# A nanobody against Oenococcus oeni GroES

A tyrosine in a target loop was the landmark of this site, contacted by both CDR2 and CDR3 of the starting nanobody. It belongs to GroES, the co-chaperonin of Oenococcus oeni. All structures and binding effects here were computed, and would need confirming by experiment.

Target sequence: MIKPLGDRIVLSIDQPEEEKVGGILIANNAKEKPVMGSVVAISETSVGDSKAPKSVKVGDKVMFDKYAGSQVTIDGEDYLIVHEKDILGVL

Starting nanobody: QVQLVESGGGSVQAGGSLRLSCAASGTTLSRYTVGWFRQAPGKEREGVAALSNFLRIAYYADSVKGRFTVSLDNAKNTVYLQMNSLKPEDTALYYCAAAGNGPGDPLDPELYDYWGQGTQVTVSA

Folding the sequences together gives this model.
Amino acid sequence: MIKPLGDRIVLSIDQPEEEKVGGILIANNAKEKPVMGSVVAISETSVGDSKAPKSVKVGDKVMFDKYAGSQVTIDGEDYLIVHEKDILGVL
Amino acid sequence: QVQLVESGGGSVQAGGSLRLSCAASGTTLSRYTVGWFRQAPGKEREGVAALSNFLRIAYYADSVKGRFTVSLDNAKNTVYLQMNSLKPEDTALYYCAAAGNGPGDPLDPELYDYWGQGTQVTVSA
Repeated sequence: MIKPLGDRIVLSIDQPEEEKVGGILIANNAKEKPVMGSVVAISETSVGDSKAPKSVKVGDKVMFDKYAGSQVTIDGEDYLIVHEKDILGVL
Repeated sequence: QVQLVESGGGSVQAGGSLRLSCAASGTTLSRYTVGWFRQAPGKEREGVAALSNFLRIAYYADSVKGRFTVSLDNAKNTVYLQMNSLKPEDTALYYCAAAGNGPGDPLDPELYDYWGQGTQVTVSA
């Protein structure tokens, strides 16, 4: 598992098995619908002005800004790295 | 190396429909954000629709919402743009593009690393 730095949080994304037959589909995003993920790692190391997050813990379900985050692949698994400010809420 | 090949362009009358295809080789599109862009003569290239396969979210320009639909067929490694209720102002050269990851607006062409050659769509009044 990657160890995030600064104010970063690593999320796993639970992708619904949404499908149109024979593949992936995506519905229209007519409303601003937040996406959800699970916290899998949190920075423990502040870097400059980027303070280690204190608002979430590993295992939390969170909603986050759909325009935020960087997708990374680690050992064949896909994750999203966001800044703490991109978290909209903890469930 | 990633290669993208568009197809499905053509001429239709206003009100008609076309489906564009973007077939990929050299990678699987399921980990990319795939965008459709268009450029009419004398105008800037603009984002039309995009699909984040990782987040399962589609993004649409306001001018095409409700008329265009983007989708992915994983088995064929192909992204589609279904264009309905076409208007003469939809006339343009349409490109598909792919981006690995990163924050930003998926309709911004600056985010994209790989581009197809384009397919012409012409809508007659």

Numbering is sequential along each chain, with no antibody scheme. The tyrosine, target Y67, lay against binder Y59 and P106 and shared a backbone hydrogen bond with binder G104. Binder F54 sat among target I13, Q71, D78, Y79 and L80, while binder R31 formed a salt bridge with target D78.

All mutations were in the binder. Each variant was made from the template, the best design so far, and replaced it only if it came out ahead.

## CDR2 and the surface around target I13

L51F, in CDR2, left predicted binding about unchanged and was not kept. The leucine had no stable contact with the target, and the phenylalanine variant could not be placed reliably, so the contacts said little about this position.

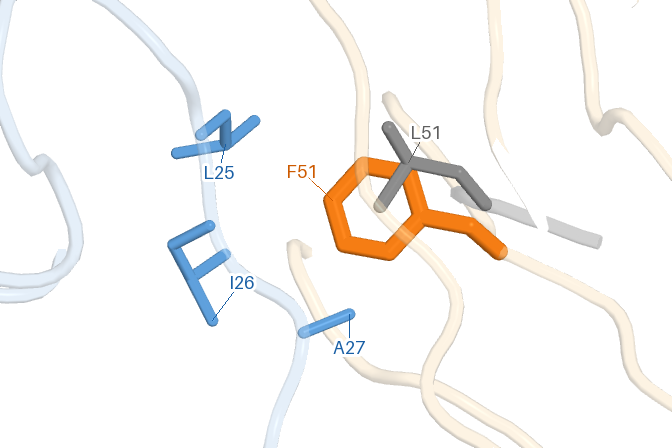
L51F near target L25, I26 and A27, with the old side chain in gray, the new one in orange and target residues in blue. In every panel, a dashed line is a polar contact in that particular model; the text goes by what most predictions agree on, which may be fewer bonds.

F54L/R56E/D105P came out behind in the prediction. It removed the aromatic ring beside target I13 and Y79, reversed the charge next to target Q15, and put proline at a CDR3 position that had grazed target Y67. Without a dependable model of the complex, the loss could not be assigned to any one change.

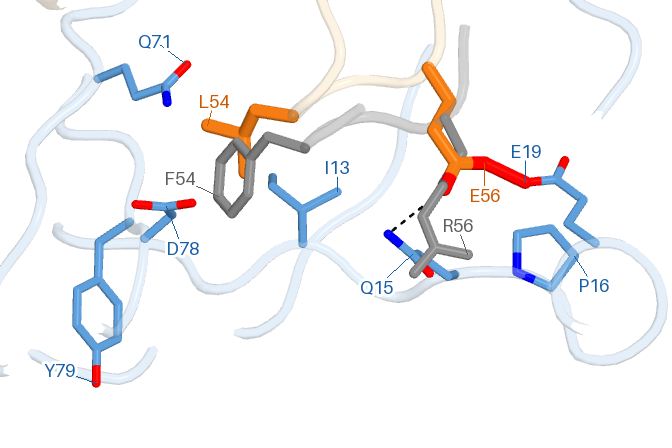
F54L and R56E with target I13, Q15, E19, Q71, D78 and Y79.

With R31Y/L55V/G102K, predicted binding was reduced. Tyrosine could not reproduce the CDR1 salt bridge to target D78, valine offered less reach toward target I13, and lysine added bulk and charge near target G69 and S70. Any of these might have mattered, but the variant's placement was uncertain.

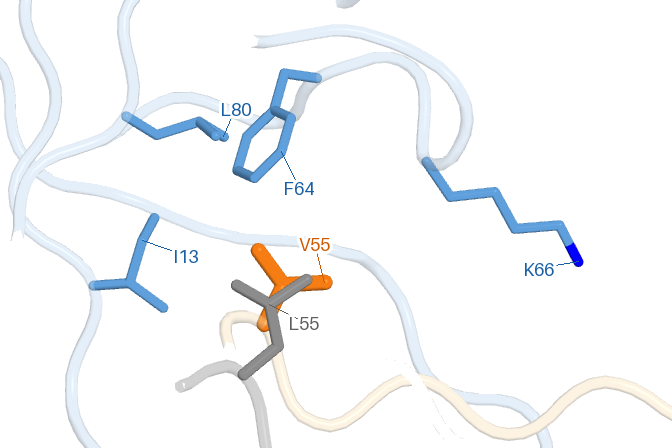
L55V with target I13, F64, K66 and L80.

## CDR2 between the target's K66 loop and I26 strand

S52R/A58W/A99G came out far ahead in the prediction and became the template. Binder S52 had made no lasting contact, whereas arginine hydrogen-bonded to the backbone of target K66, A68 and G69. Its long side chain ends in a fan of donors well suited to a loop's carbonyls.

At binder position 58, alanine had only brushed target A27 and N29, while tryptophan laid a broad nonpolar face against target I26 and A27. Binder L55 also gained target L80, and binder R56 gained target L25. Position 99 had no stable contact before or after. The arginine and tryptophan were thus the likely contributors, though this variant did not separate them.

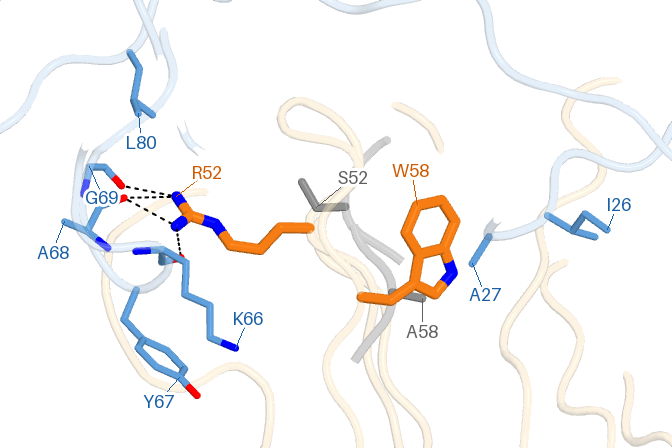
A58W and S52R with target I26, A27, K66, Y67, A68 and G69.

The modelled interaction got weaker with W58L. Leucine kept the contact with target A27 but lost I26, and binder F54 came away from target L80. Being hydrophobic was apparently not enough here, and the breadth of the indole ring probably mattered.

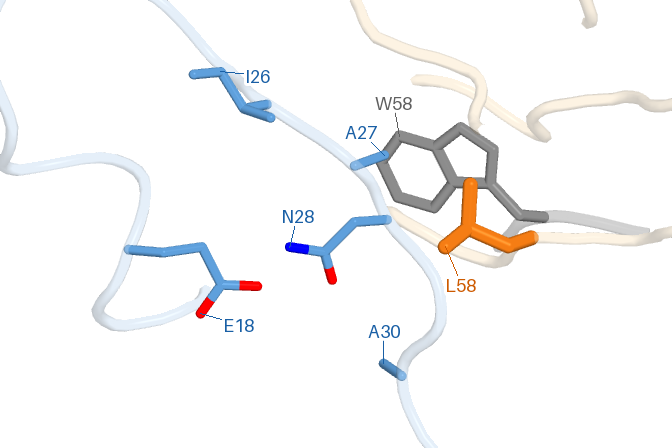
W58L with target E18, I26, A27, N28 and A30.

R52G/F54V/R56K greatly reduced predicted binding. Glycine deleted the side chain that held the target loop's backbone, and valine shrank the group beside target I13. Lysine kept the charge but not the shape of binder R56, which in this template lay against target L25 and formed a salt bridge with E18. No reliable arrangement emerged to show which change cost most.

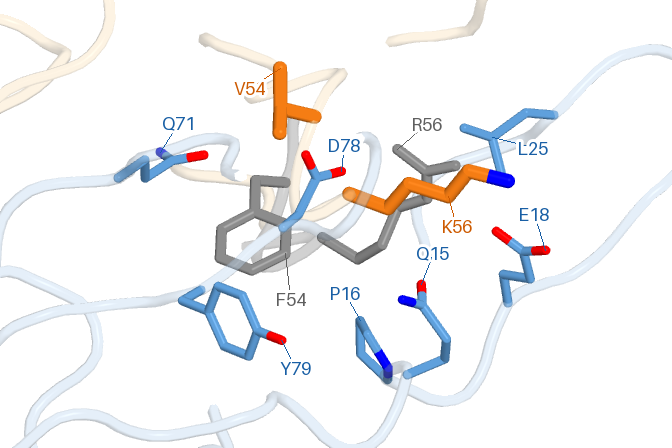
F54V and R56K with target Q15, E18, L25, Q71, D78 and Y79.

R52H came out behind in the prediction. The hydrogen bonds to target K66, A68 and G69 gave way to a glancing contact with target Q71, and binder framework residue S71 lost target I26. Histidine can donate hydrogen bonds, but was probably too short to take over from arginine.

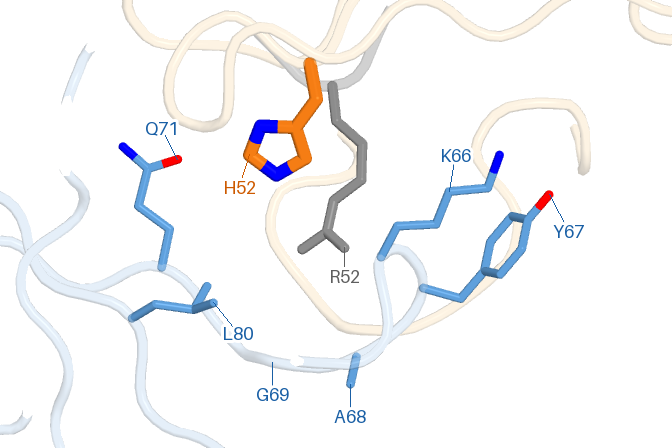
R52H with target K66 through G69, Q71 and L80.

Predicted binding was also reduced by R52Y. Tyrosine only skimmed target G69, Q71 and L80, and binder L55 lost its contact with L80. Since neither ring recovered the bonds to the loop, arginine's value seemed to lie in its reach and donor geometry more than its bulk.

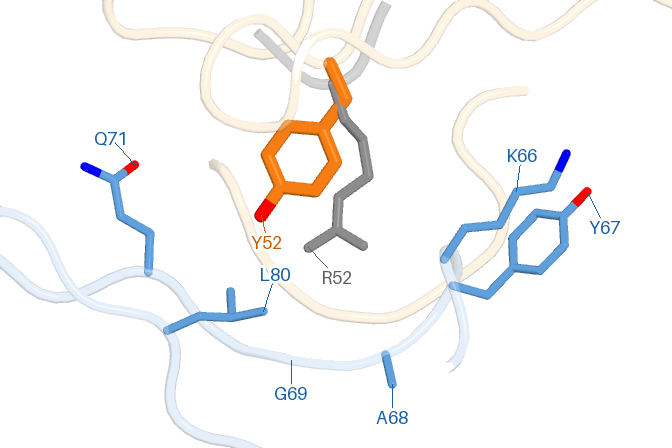
R52Y with target K66 through G69, Q71 and L80.

## CDR3 beside target Y67

With R31E/G104L/P106L, the modelled interaction got much weaker. Binder G104 and P106 had both engaged target Y67, through the backbone and by packing respectively. Binder R31 had only a faint hold on target Q71 and T73 in this template. The variant could not be positioned with confidence, but replacing both a glycine and a proline may well have reshaped CDR3.

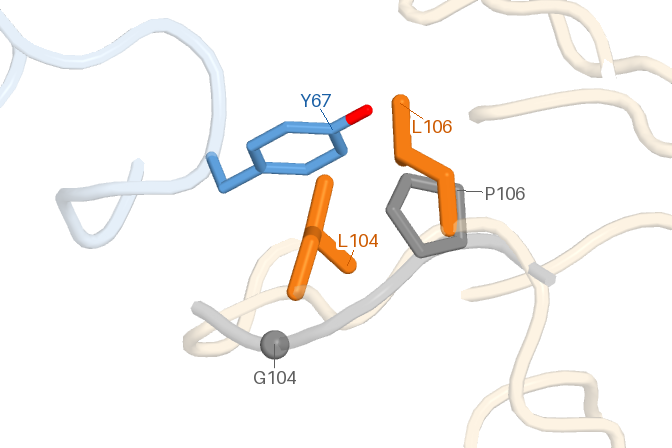
G104L and P106L beside target Y67.

G104L alone reduced predicted binding. The backbone hydrogen bond with target Y67 disappeared, and leucine offered only marginal contact in return. Glycine can adopt backbone angles that other residues resist, which may have let CDR3 approach closely. The loss was smaller than in the preceding variant, suggesting that R31E or P106L had added to the damage there.

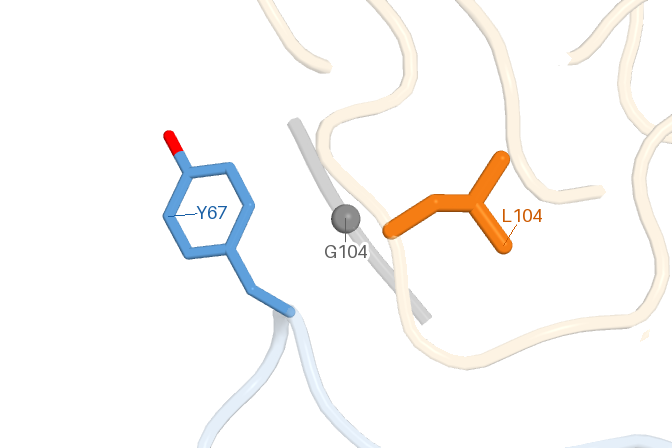
G104L beside target Y67.

## Polar contacts at target E18 and Q71

R56N weakened the modelled interaction. Arginine had rested against target E18 and L25 and paired with the E18 carboxylate, while asparagine came only fleetingly near target Q15 and K33. A short, neutral amide could presumably replace neither the charge nor the long aliphatic stem.

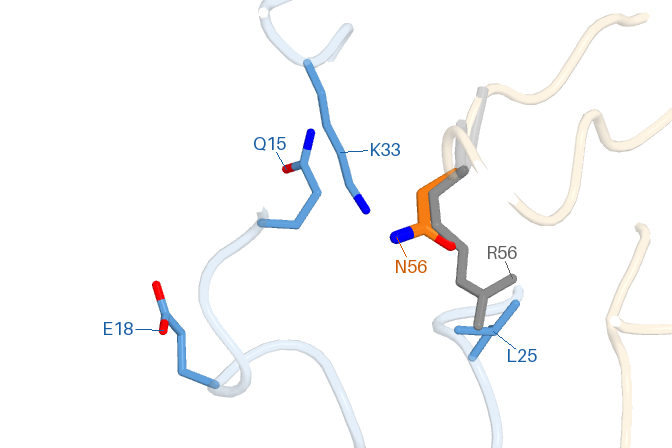
R56N with target Q15, E18, L25 and K33.

N101D, in CDR3, improved predicted binding and was carried forward. Both residues lay against target Q71 and made a main-chain hydrogen bond with it. Elsewhere, binder R31 settled against Q71 and binder P103 lost target G69. The mutation added a negative charge with little change in shape, and the local contacts did not explain the gain.

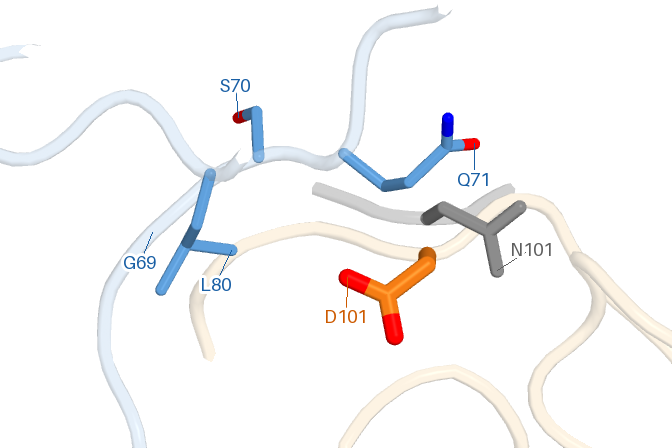
N101D with target G69, S70, Q71 and L80.

R52S/W58A/D101N came out far behind in the prediction. These reversions left A99G as the only difference from the start, so that mutation alone could not sustain the gains. Serine lost the bonds to the target loop. Alanine made backbone hydrogen bonds with target N28 and A30 in place of tryptophan's packing along L25, I26 and A27, and asparagine kept the contacts with target Q71. The new backbone bonds evidently did not make up for the losses.

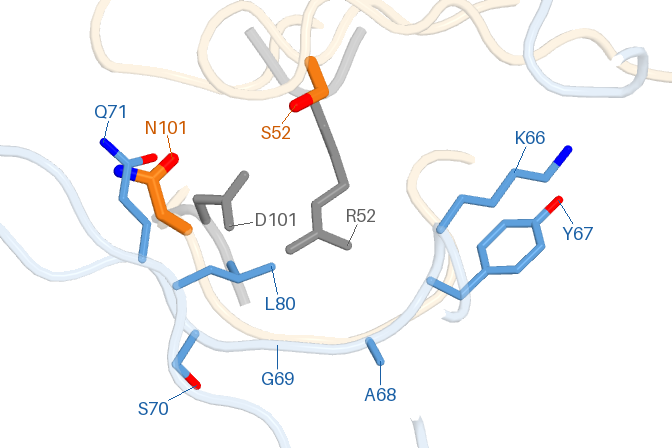
D101N and R52S with target K66 through Q71 and L80.

The modelled interaction got stronger with R31T/V34M/G102I, which became the template. Binder R31 had by then a hydrogen bond to target T73 and a salt bridge with D78, yet threonine kept only the packing against target Q71. Binder position 34, also in CDR1, made no stable contact either way, and isoleucine at 102 merely grazed target G69 and S70, as glycine had.

The new contacts appeared elsewhere. Binder R56 formed a salt bridge with target E19, binder V70 made a backbone hydrogen bond with target A27, and binder P103 regained target G69, although binder S71 lost target I26. This suggested an indirect adjustment of the fit, for which no single mutation could be credited.

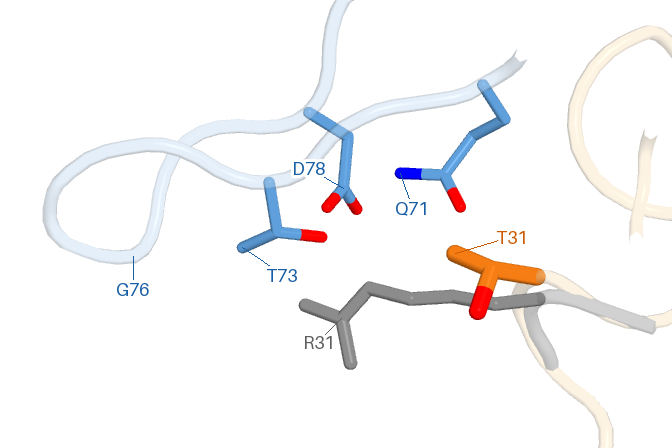
R31T with target Q71, T73, G76 and D78.

## Along the target segment from K66 to Q71

Predicted binding was sharply reduced by Y59R/D101Y/D105N. Binder Y59 had hydrogen-bonded to the backbone of target K66 and leaned against K66 and Y67, while binder D101 and D105 had contacted target Q71 and Y67 respectively. The variant had no trustworthy docked structure. Arginine beside a target lysine may have been repelled, or tyrosine may have crowded Q71.

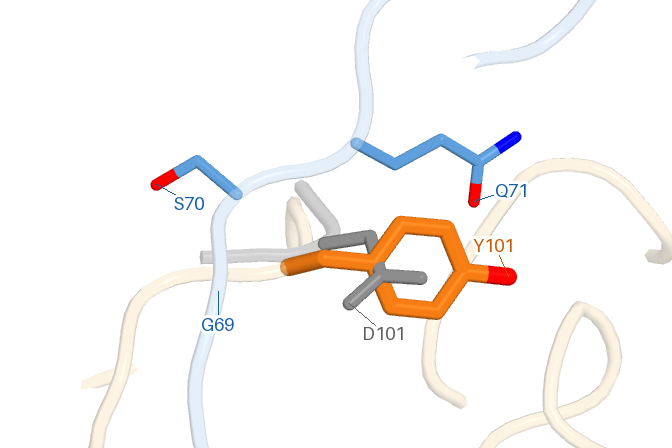
D101Y with target G69, S70 and Q71.

P103E fell far behind in the prediction. Proline had fitted against target A68, G69 and S70, and glutamate traded that fit for a hydrogen bond to S70. Binder D101 also lost its backbone bond with target Q71, binder T31 lost Q71, and binder L55 lost target F64. The compact, rigid proline probably both matched this surface and held its neighbours in position.

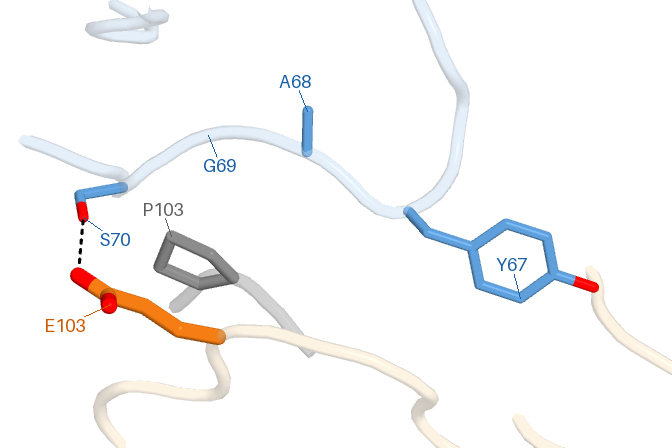
P103E with target Y67, A68, G69 and S70.

## The nonpolar side chains of CDR2

With F54L/W58A/D101N, the modelled interaction got much weaker. Leucine kept target I13 and Q71 and reached L80, but lost D78 and Y79. Alanine gave up target L25 and I26 while making backbone bonds with N28 and A30, and binder V70 lost its bond to target A27. Asparagine retained the backbone bond with target Q71. New hydrogen bonds from binder S30 and T31 to target D78 and T73 apparently could not offset the combined changes.

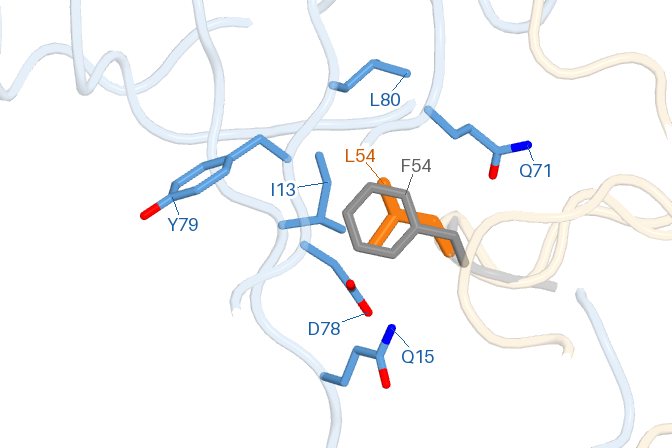
F54L with target I13, Q15, Q71, D78, Y79 and L80.

F54L/W58V/G104T reduced predicted binding by a wide margin. Leucine again lost target D78 and Y79, valine contacted target A27 and N28 but not L25 or I26, and threonine let go of target Y67. The nanobody shifted, breaking the bond from binder R52 to target A68 and the contact from binder I57 to target V35, while CDR1 gained contacts. Mutations at positions 58 and 104 had each been costly alone, so the share due to F54L remained unknown.

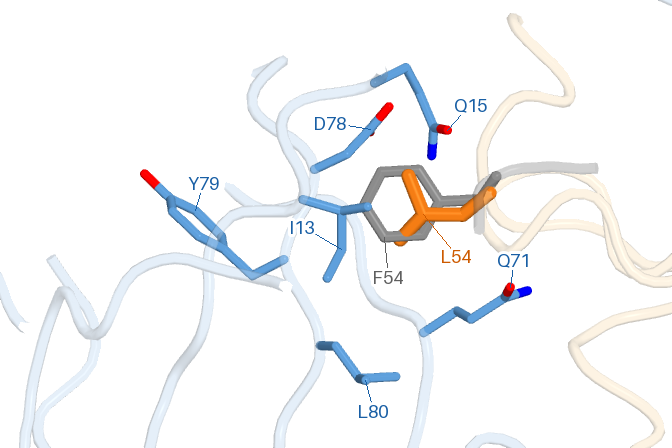
F54L among target I13, Q15, Q71, D78, Y79 and L80.

L51N came out behind in the prediction. Leucine had only brushed target L25, and asparagine made no lasting contact. However, binder W58 lost target L25 and I26, binder R56 switched from target E19 to E18, and binder S71 regained target I26. Since phenylalanine had been tolerated in the starting design, a nonpolar residue at position 51 may have supported CDR2 from behind.

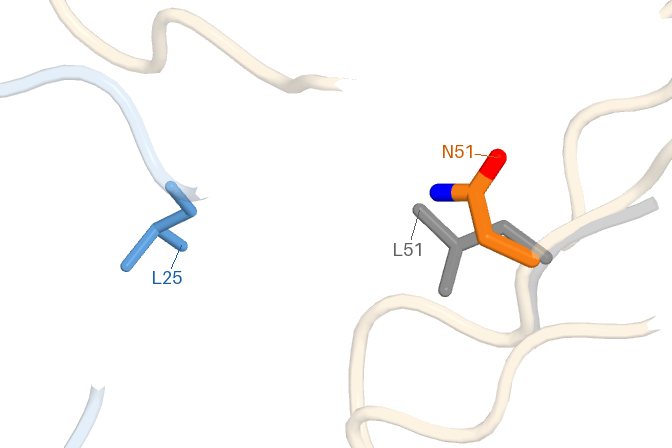
L51N near target L25.

## The whole interface

The best design carried R31T/V34M/S52R/A58W/A99G/N101D/G102I. It came out far ahead of the start in the prediction, with moderate confidence in its modelled interface.

Final nanobody: QVQLVESGGGSVQAGGSLRLSCAASGTTLSTYTMGWFRQAPGKEREGVAALRNFLRIWYYADSVKGRFTVSLDNAKNTVYLQMNSLKPEDTALYYCAAGGDIPGDPLDPELYDYWGQGTQVTVSA

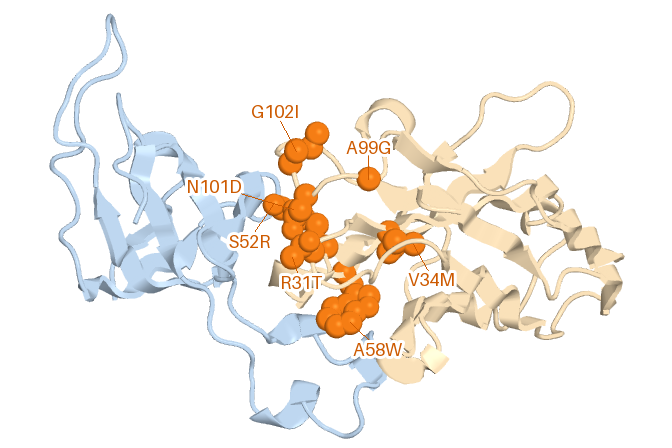
The final complex, with the target in pale blue, the binder in pale orange and side chains that differ from the start as orange spheres.

The predictions favored a binder that engaged the target's backbone from K66 to Q71. That meant arginine at binder position 52 to donate hydrogen bonds, proline at 103 to fit closely, and glycine at 104 to approach target Y67. Aspartate was preferred to asparagine at 101, for unclear reasons. Binder Y59 and P106 also contacted target Y67, though neither was tested alone.

Along target L25 to A27, the predictions favored a broad aromatic ring at binder position 58, with a nonpolar residue at 51 and a long, positive side chain at 56 near target E18 and E19. Binder framework residues V70, L72 and N74 added backbone hydrogen bonds with target A27, L25 and G23. Binder F54 and L55 covered the patch around target I13, although the case for keeping them rested on combined mutations. The salt bridge from binder position 31 was dispensable in the final combination.

The changes to avoid, by these predictions, were rings in place of binder R52, smaller residues at 58, asparagine at 51 or 56, glutamate at 103 and bulk at 104. Variants that gained hydrogen bonds while giving up the close packing of binder W58 or P103 consistently came out behind.